Edits to a nanobody modelled against a YaeQ family protein

The starting design is a 124-residue nanobody that sits against the strands of its target, a YaeQ family protein from Gammaproteobacteria. All structures and effects described here are predicted, and none comes from measurement. Numbering runs sequentially along each chain, not by an antibody scheme.

Target sequence: MGERSGLLRADLRIDDLDRGHHGVYAVRLARHPSETAERLMIRLLAFIGHADTALNFGRDLCVAGEPALLQTAADGSPALWVEVGLPGARRLLQAAGRAPRVSVWAFGGRAAEAWWQRLPARVQALPGLEVRLLAAAETAALAARMARTMRFDCRLQHGRCQLTDAAGTLTLQLQPRPAGGTRPAPSA

Starting design: QVQLQESGGGLVQAGGSLRLSCAASGRTSSTNTMGWFRQAPGKEREFVAAIDLIDDDTYDADSVKGRFAISRDNAKNTVYLQMNSLKPEDTAVYYCAASKGDIIALQREGYDYWGQGTQVTVSS

Here is the predicted structure of the unmutated complex.
Amino acid sequence: MGERSGLLRADLRIDDLDRGHHGVYAVRLARHPSETAERLMIRLLAFIGHADTALNFGRDLCVAGEPALLQTAADGSPALWVEVGLPGARRLLQAAGRAPRVSVWAFGGRAAEAWWQRLPARVQALPGLEVRLLAAAETAALAARMARTMRFDCRLQHGRCQLTDAAGTLTLQLQPRPAGGTRPAPSA
Amino acid sequence: QVQLQESGGGLVQAGGSLRLSCAASGRTSSTNTMGWFRQAPGKEREFVAAIDLIDDDTYDADSVKGRFAISRDNAKNTVYLQMNSLKPEDTAVYYCAASKGDIIALQREGYDYWGQGTQVTVSS
């Protein structure tokens, strides 16, 4: 029997109409000592939004170079690198060098907006980079659903995620920002 | 490579019990999950039960909860499915499966290795 202190469980039934993905998962989430309920639940949300049988949580939030989640290809190479929070430009460049797809699940309201605005244009325009700026009210509501054992029916459509448990349905907007580095639009 | 061999299938009357075994061989140290699936004629292969080989947590499909129990021996080379209170609807070919991933998928796409299957037939 292994160590179980700080371990949470989530049973997920996922119907992702945007990706054509349907799956049922049982996930373990180890809550790190410094991790807030909000960060933990956003790690779970990122799993839901990228659900794949090859997607796994990172083992330690304190280890440099460790993603929050990683999807690997059949040969073991990184396919999707997931960050939760506000990673700096250097970390994003390193992630983009290690995986063809990088997905950032940013939160913190105005701090997250400022973080995005301050990133160099070359980073904002990285091929394979997706960034989601999560709404503070939605991440607060998500954090309130954290429990030792959770069960969610998840429906994703049109960039929206509907999470349903015994307490009801929570809707989160998961649309990524448009790709950075957009040339000035012509007159309209 | 991991090879999986099921045994213990057969004919049993409704209300009876049966225990399936799955022996794993090869490079088993890389597997983190083992499970059971079943396929009735004309239906898709469906999840039955899984066990996390790291901490022995178990997961059961709703249709078998309370009736079936997955377990393993201490050597981690054999996984069992105890099937109690069997119903004719449990008639199927039962497949053992194993996965390298850290997430326990409750669908067949999450499993890398499969056995040949063993027939379970429940008569009324």
């Amino acid at each position: 029997m292994g160590e179980r202190s700080g371990l949470l469980r989530a049973d997920l039934r996922i119907d992702d109409l945007d990706r054509g993905h349907h799956g049922v998962y049982a996930v373990r989430l180890a809550r790190h000592p410094s991790e807030t309920a909000e960060r933990l639940m956003i790690r779970l949300l990122a799993f839901i939004g990228h659900a794949d049988t090859a997607l796994n949580f990172g083992r330690d939030l304190c280890v440099a170079g460790e993603p929050a989640l990683l999807q690997t290809a059949a040969d073991g190479s990184p396919a999707l690198w997931v960050e939760v929070g506000l990673p700096g430009a250097r970390r994003l460049l390193q992630a983009a060098g290690r995986a063809p797809r990088v997905s950032v699940w940013a939160f913190g309201g105005r701090a997250a907006e400022a973080w995005w605005q301050r990133l160099p244009a070359r980073v904002q325009a990285l091929p394979g980079l997706e960034v989601r700026l999560l709404a503070a009210a939605e991440t607060a509501a998500l954090a309130a659903r954290m429990a030792r054992t959770m069960r969610f029916d998840c429906r994703l459509q049109h960039g929206r995620c509907q999470l349903t448990d015994a307490a009801g349905t929570l809707t989160l907007q998961l649309q990524p920002r448009p790709a950075g580095g957009t040339r000035p639009a012509p007159s309209a | 490579q991991v090879q999986l061999q099921e045994s213990g299938g057969g004919l049993v009357q409704a209300g009876g019990s049966l225990r399936l075994s799955c022996a794993a061989s090869g490079r088993t140290s890389s597997t983190n999950t083992m499970g059971w699936f079943r396929q009735a004629p004309g239906k898709e292969r469906e999840f039955v039960a899984a066990i996390d080989l790291i901490d022995d947590d178990t997961y059961d499909a709703d249709s078998v909860k309370g009736r079936f129990a997955i377990s393993r021996d201490n050597a981690k080379n054999t996984v069992y499915l105890q099937m109690n209170s069997l119903k004719p609807e449990d008639t199927a070919v039962y497949y053992c499966a194993a996965s390298k991933g850290d997430i326990i998928a409750l669908q067949r796409e999450g499993y890398d290795y499969w056995g040949q299957g063993t027939q379970v037939t429940v008569s009324s």

In CDR3, binder I104 and L106 form backbone hydrogen bonds with target A26 and V24, much like paired strands, while binder I103 rests against target Y25, V27, F47, N56 and F57. In CDR2, binder D52, D55 and D57 form salt bridges among target R4, R9 and R28. Each step edits the binder and is compared with the parent, the best design up to that point.

The first step, G101F, is predicted to impair binding. Binder G101 only grazes target N56, and with phenylalanine the model cannot place the binder reliably. The loop may need glycine's flexibility or lack room for a ring.

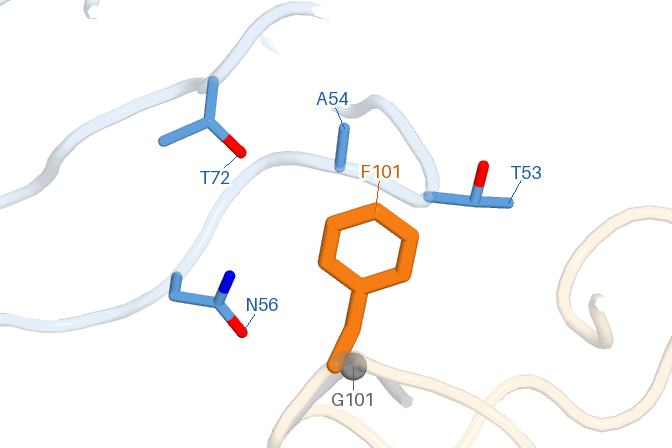
G101F near target T53 and N56, with the old side chain in gray, the new one in orange and target residues in blue. The close-ups each come from a single predicted structure, whose polar contacts are dashed; the discussion ignores those that don't recur across predictions.

With D55N+D57E, the modelled binder grips the target about the same. Binder N55 gives up the aspartate's salt bridges to target R9 and R28, while binder E57 keeps a bridge to target R9 but not R4. These charge pairs may contribute little, perhaps because water competes for them. The parent stays.

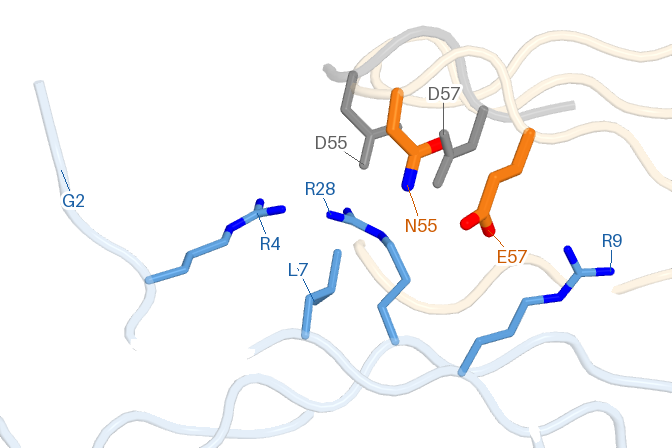
D55N+D57E with target R4, R9 and R28.

Calculations indicate that I103V favors complex formation. Binder V103 retains the contacts with target Y25, V27, F47 and F57, though not those with N56. Valine is still branched and nonpolar but one carbon smaller, so it may fit this patch more easily. The edit is carried forward.

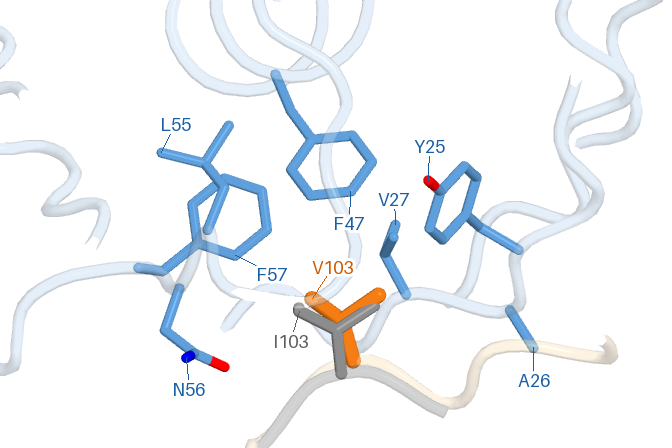
I103V among target Y25, V27, F47 and F57.

For I54K+D102L, the model predicts greatly improved binding. Binder K54 loses the isoleucine's contact with target R28, which now forms a salt bridge with binder D57. Binder L102 lies against target N56 and forms a backbone hydrogen bond with target T53, and binder Y59 gains a hydrogen bond to target D11. An uncharged residue at 102 may be easier to bury, but the two effects cannot be separated. Both edits enter the parent.

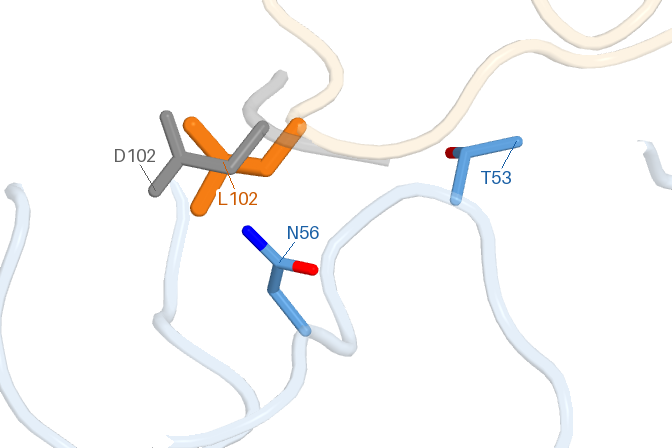
D102L beside target T53 and N56, with the old binder laid onto the new pose.

With D55Y, the binder is expected to grip the target worse. Binder residue 55 trades its salt bridge with target R28 for contact with target R59, and the bridge from binder D62 to target R151 disappears. In this pose the ring apparently does not repay those losses, and the parent stays.

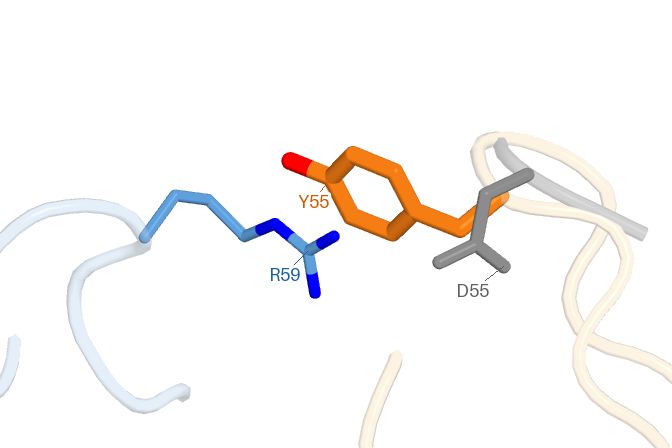
D55Y near target R59, with the old binder laid onto the new pose.

V103A strongly disfavors complex formation in the calculations. Binder V103 touches target V27, F47 and N56 in the parent, whereas alanine reaches only F47. A lone methyl group probably leaves the patch underfilled.

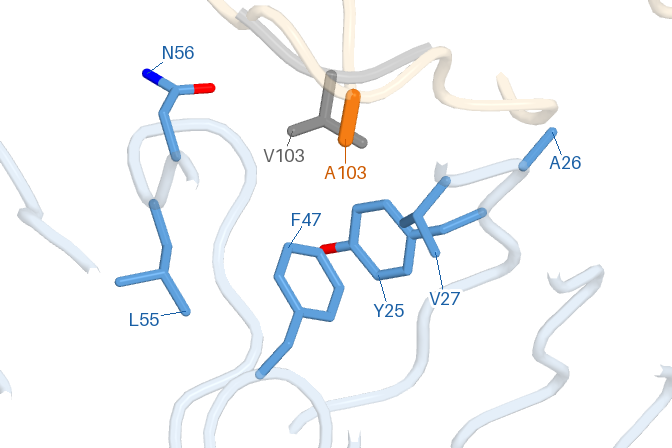
V103A with target V27, F47 and N56.

The prediction for Y59F+G101R is severely impaired binding. Binder F59 stays against target R9 and A26 but lacks the hydroxyl that bonded to target D11. Binder R101 adds hydrogen bonds to target T53, yet it is another bulky replacement for this glycine. Either edit could be responsible.

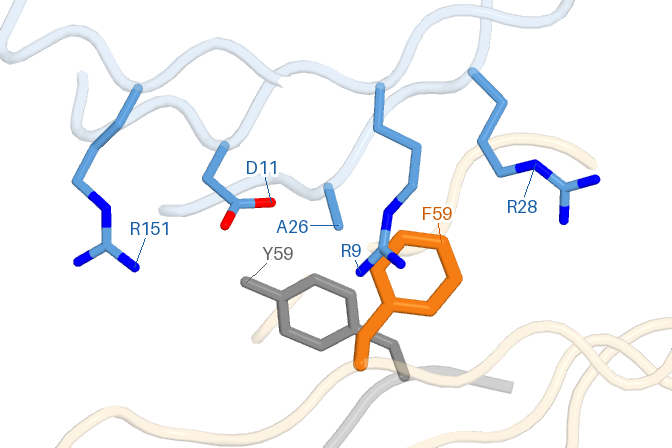
Y59F with target R9, D11, A26 and R28.

With V103F+L106M, the modelled grip is far worse. In the parent, binder V103 fills the patch at target F47 and binder L106 lies along target V24, Y25 and A26. The variant has no dependable pose. Phenylalanine may overfill the patch, though the methionine could also contribute.

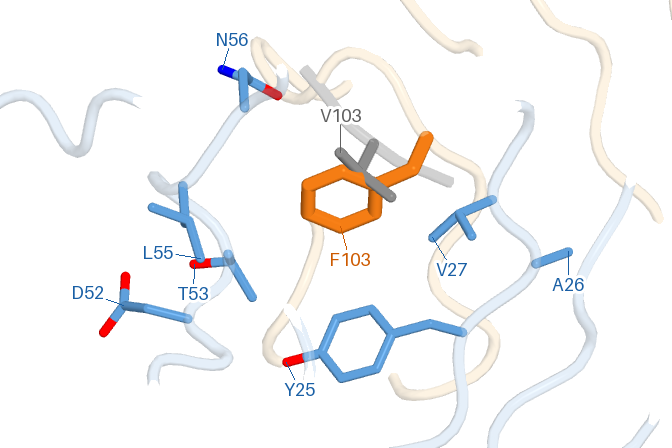
V103F near target Y25, V27 and N56.

Calculations indicate that L106F+G110E heavily disfavors the complex. The edits replace the leucine paired with target V24 and a glycine that skims target T53. No trustworthy arrangement emerges, so crowding by the ring or the glutamate is only a possible cause.

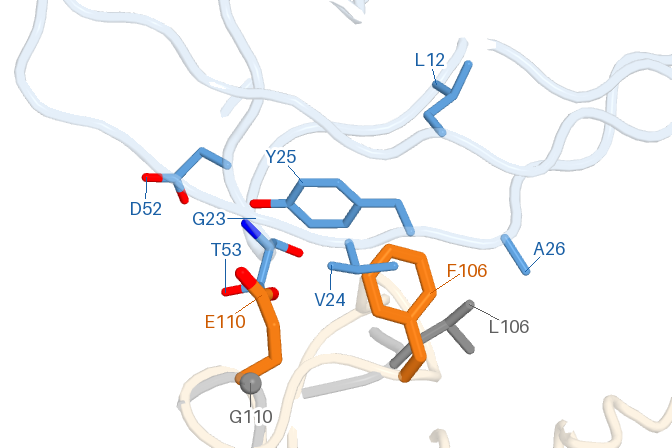
L106F+G110E near target V24, Y25 and T53, with the variant laid onto the earlier design's pose.

For D52Q+L106W, predicted binding is again much impaired. Glutamine removes the charge that binder D52 offers target R28, and tryptophan puts a large ring beside target V24. The binder's placement becomes uncertain, and neither edit can be singled out.

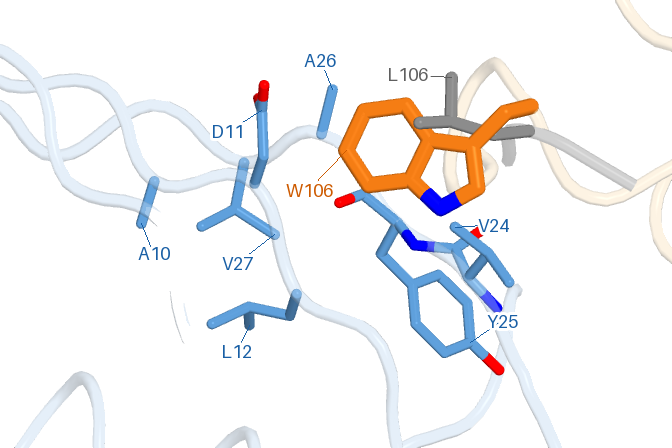
L106W near target V24, Y25 and A26, with the variant laid onto the earlier design's pose.

With I104V, the binder is predicted to hold the target less well. Its backbone hydrogen bond with target A26 survives, but binder D57 loses its salt bridge to target R9 and binder Y59 loses target D11. The extra carbon of isoleucine may help position CDR2 indirectly.

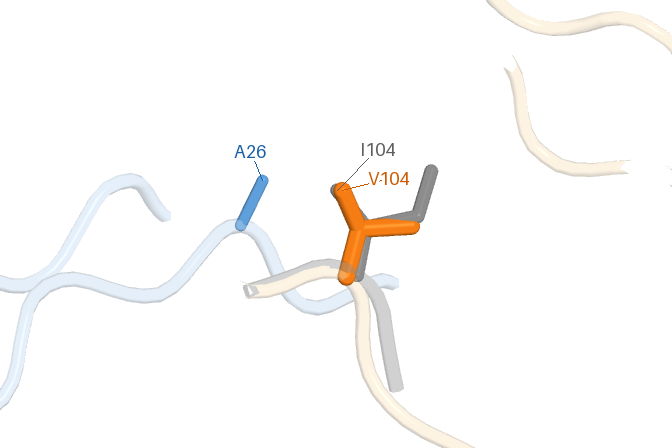
I104V opposite target A26.

In the calculations, D55Y+A105N strongly favors complex formation. Binder Y55 gives up the aspartate's salt bridge and lies against target L7, R28 and A30. Binder N105 settles against target Y25 and T53, which alanine only brushed. Binder T58 and V103 gain hydrogen bonds through backbone groups to target R28 and N56, respectively, while the links from binder D52 to target R28, binder D62 to target R151 and the binder Y59 hydroxyl to target D11 lapse.

Because D55Y alone fared worse on the same parent, A105N makes the difference here, perhaps by supporting a pose in which the tyrosine finds a nonpolar surface. A105N is not tested alone. Both edits are carried forward.

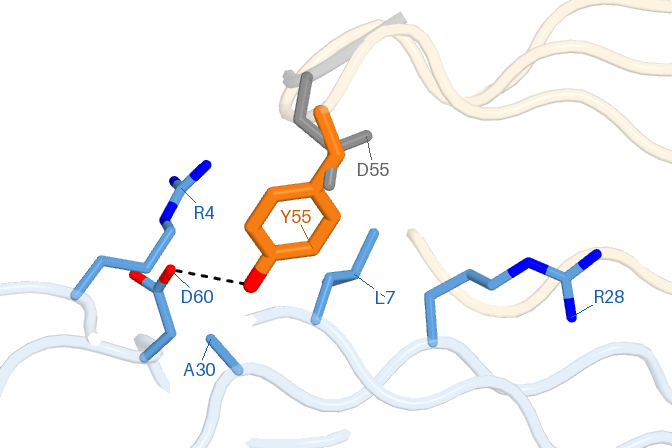
D55Y with target L7, R28 and A30, with the old binder laid onto the new pose.

The model predicts sharply impaired binding for L106V+G110T. Binder L106 pairs with target V24 and binder G110 lies near target T53, but the variant cannot be positioned with confidence. Both new residues branch close to the backbone and may restrict the loop's shape.

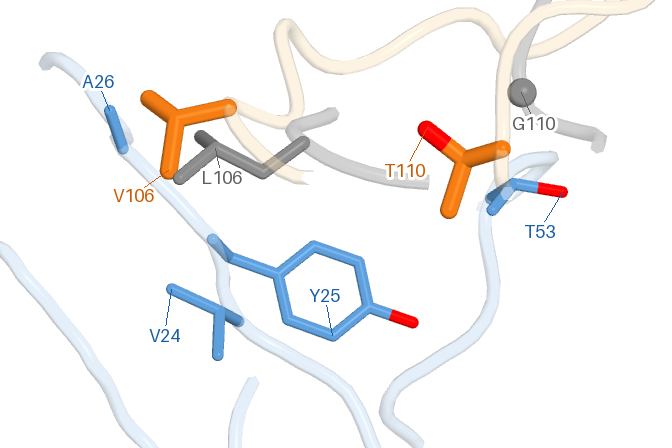
L106V+G110T near target V24, Y25 and T53.

With V103T+E109Q, the computed grip is worse. Binder T103 keeps target Y25, F47 and the hydrogen bond to N56, but loses F57. Binder residue 109 has only marginal contact with target T53 before and after. A hydroxyl in the aromatic patch is the likelier cause, though it is not isolated.

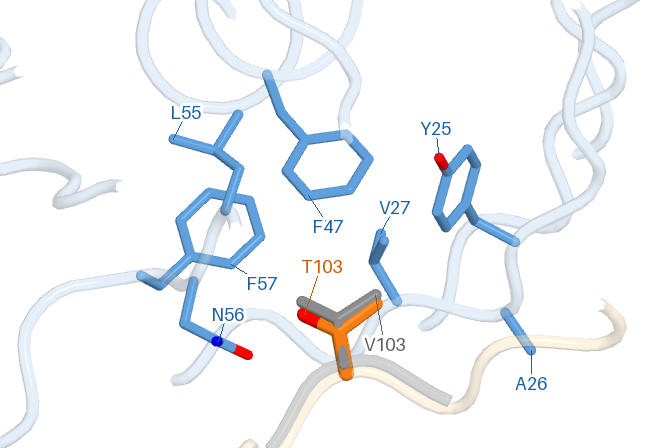
V103T among target Y25, F47 and F57.

Calculations indicate that N105Y strongly disfavors the complex. Binder Y105 keeps target Y25 and T53 and also reaches G23, but binder Y55 loses target L7 and A30. The larger residue may tilt the binder enough to unseat CDR2.

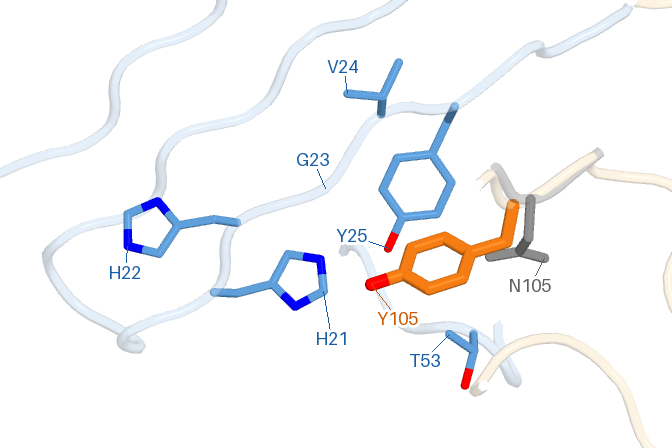
N105Y beside target G23, Y25 and T53.

For Y55N, the prediction is greatly impaired binding. Binder N55 keeps none of the tyrosine's steady contacts with target L7, R28 and A30. The pose shifts, and binder D57 loses its salt bridge to target R9. This single edit shows that the modelled parent depends on the tyrosine.

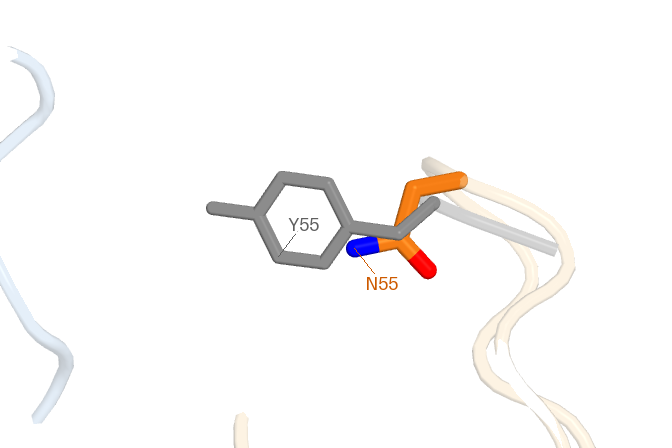
Y55N, with the old binder laid onto the new pose and no target residue close enough to be drawn.

With D52S+Y55G, the binder is expected to grip far worse. Neither new residue holds a lasting contact, and binder T58 loses its hydrogen bond to target R28. Binder D52 was only grazing that arginine, so removal of the ring probably matters more.

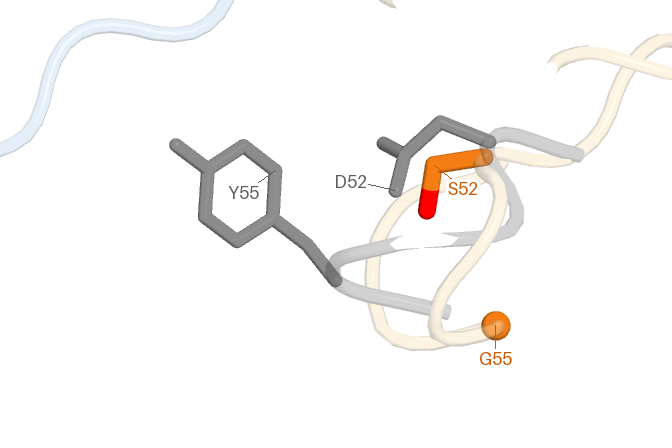
D52S+Y55G, with the old binder laid onto the new pose and no target residue near enough to show.

N105H markedly disfavors complex formation in the model. Binder H105 touches target Y25 and T53 just as asparagine does, although binder V103 loses its hydrogen bond to target N56. The contacts do not explain so large a drop, but like tyrosine, histidine may be too bulky here.

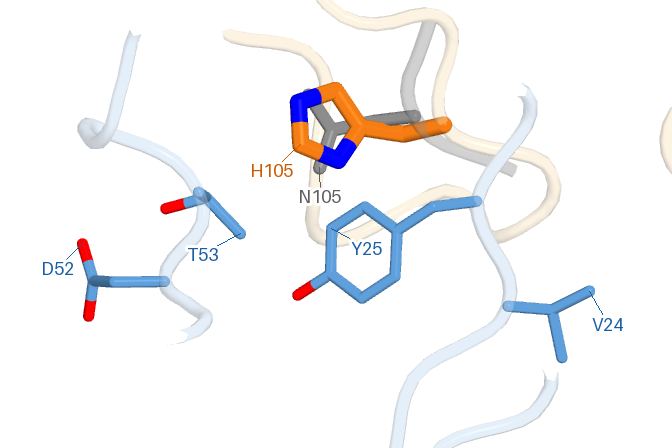
N105H beside target Y25 and T53.

The best design overall carries I54K+D55Y+D102L+I103V+A105N. It is predicted to bind far better than the start, with a confidently modelled interface.

Final sequence: QVQLQESGGGLVQAGGSLRLSCAASGRTSSTNTMGWFRQAPGKEREFVAAIDLKYDDTYDADSVKGRFAISRDNAKNTVYLQMNSLKPEDTAVYYCAASKGLVINLQREGYDYWGQGTQVTVSS

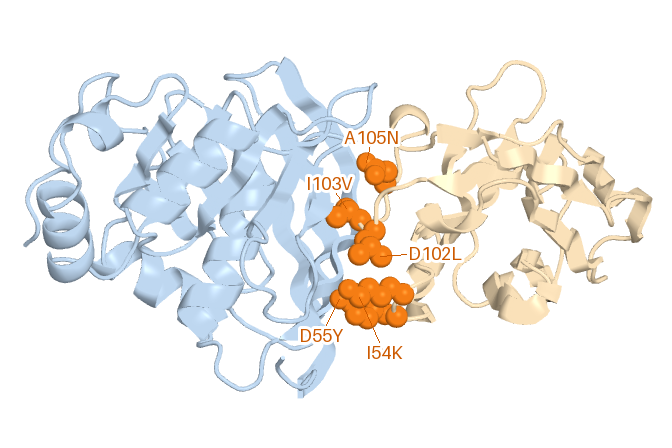
The whole final complex, with the target in pale blue, the binder in pale orange and side chains that differ from the start as orange spheres.

For this target, the predictions favor a CDR3 that pairs its backbone with target V24 and A26 through binder L106 and I104, with binder Q107 alongside. Position 103 suits a compact, branched, nonpolar side chain against target Y25, F47 and F57, and valine does best among those tried. In CDR2, they favor tyrosine at 55 against target L7, R28 and A30, provided asparagine occupies 105. The favored design also has an acid at 57 between target R9 and R28, tyrosine at 59, and the jointly introduced K54 and L102.

The predictions argue against alanine at binder position 103, valine at 104, rings at 105 and, once the tyrosine is seated, smaller residues at 55. They also support keeping binder G101, L106 and G110, although the latter two change only in paired edits. Extra salt bridges appear to matter less than a close fit that lets both loops sit on the target together.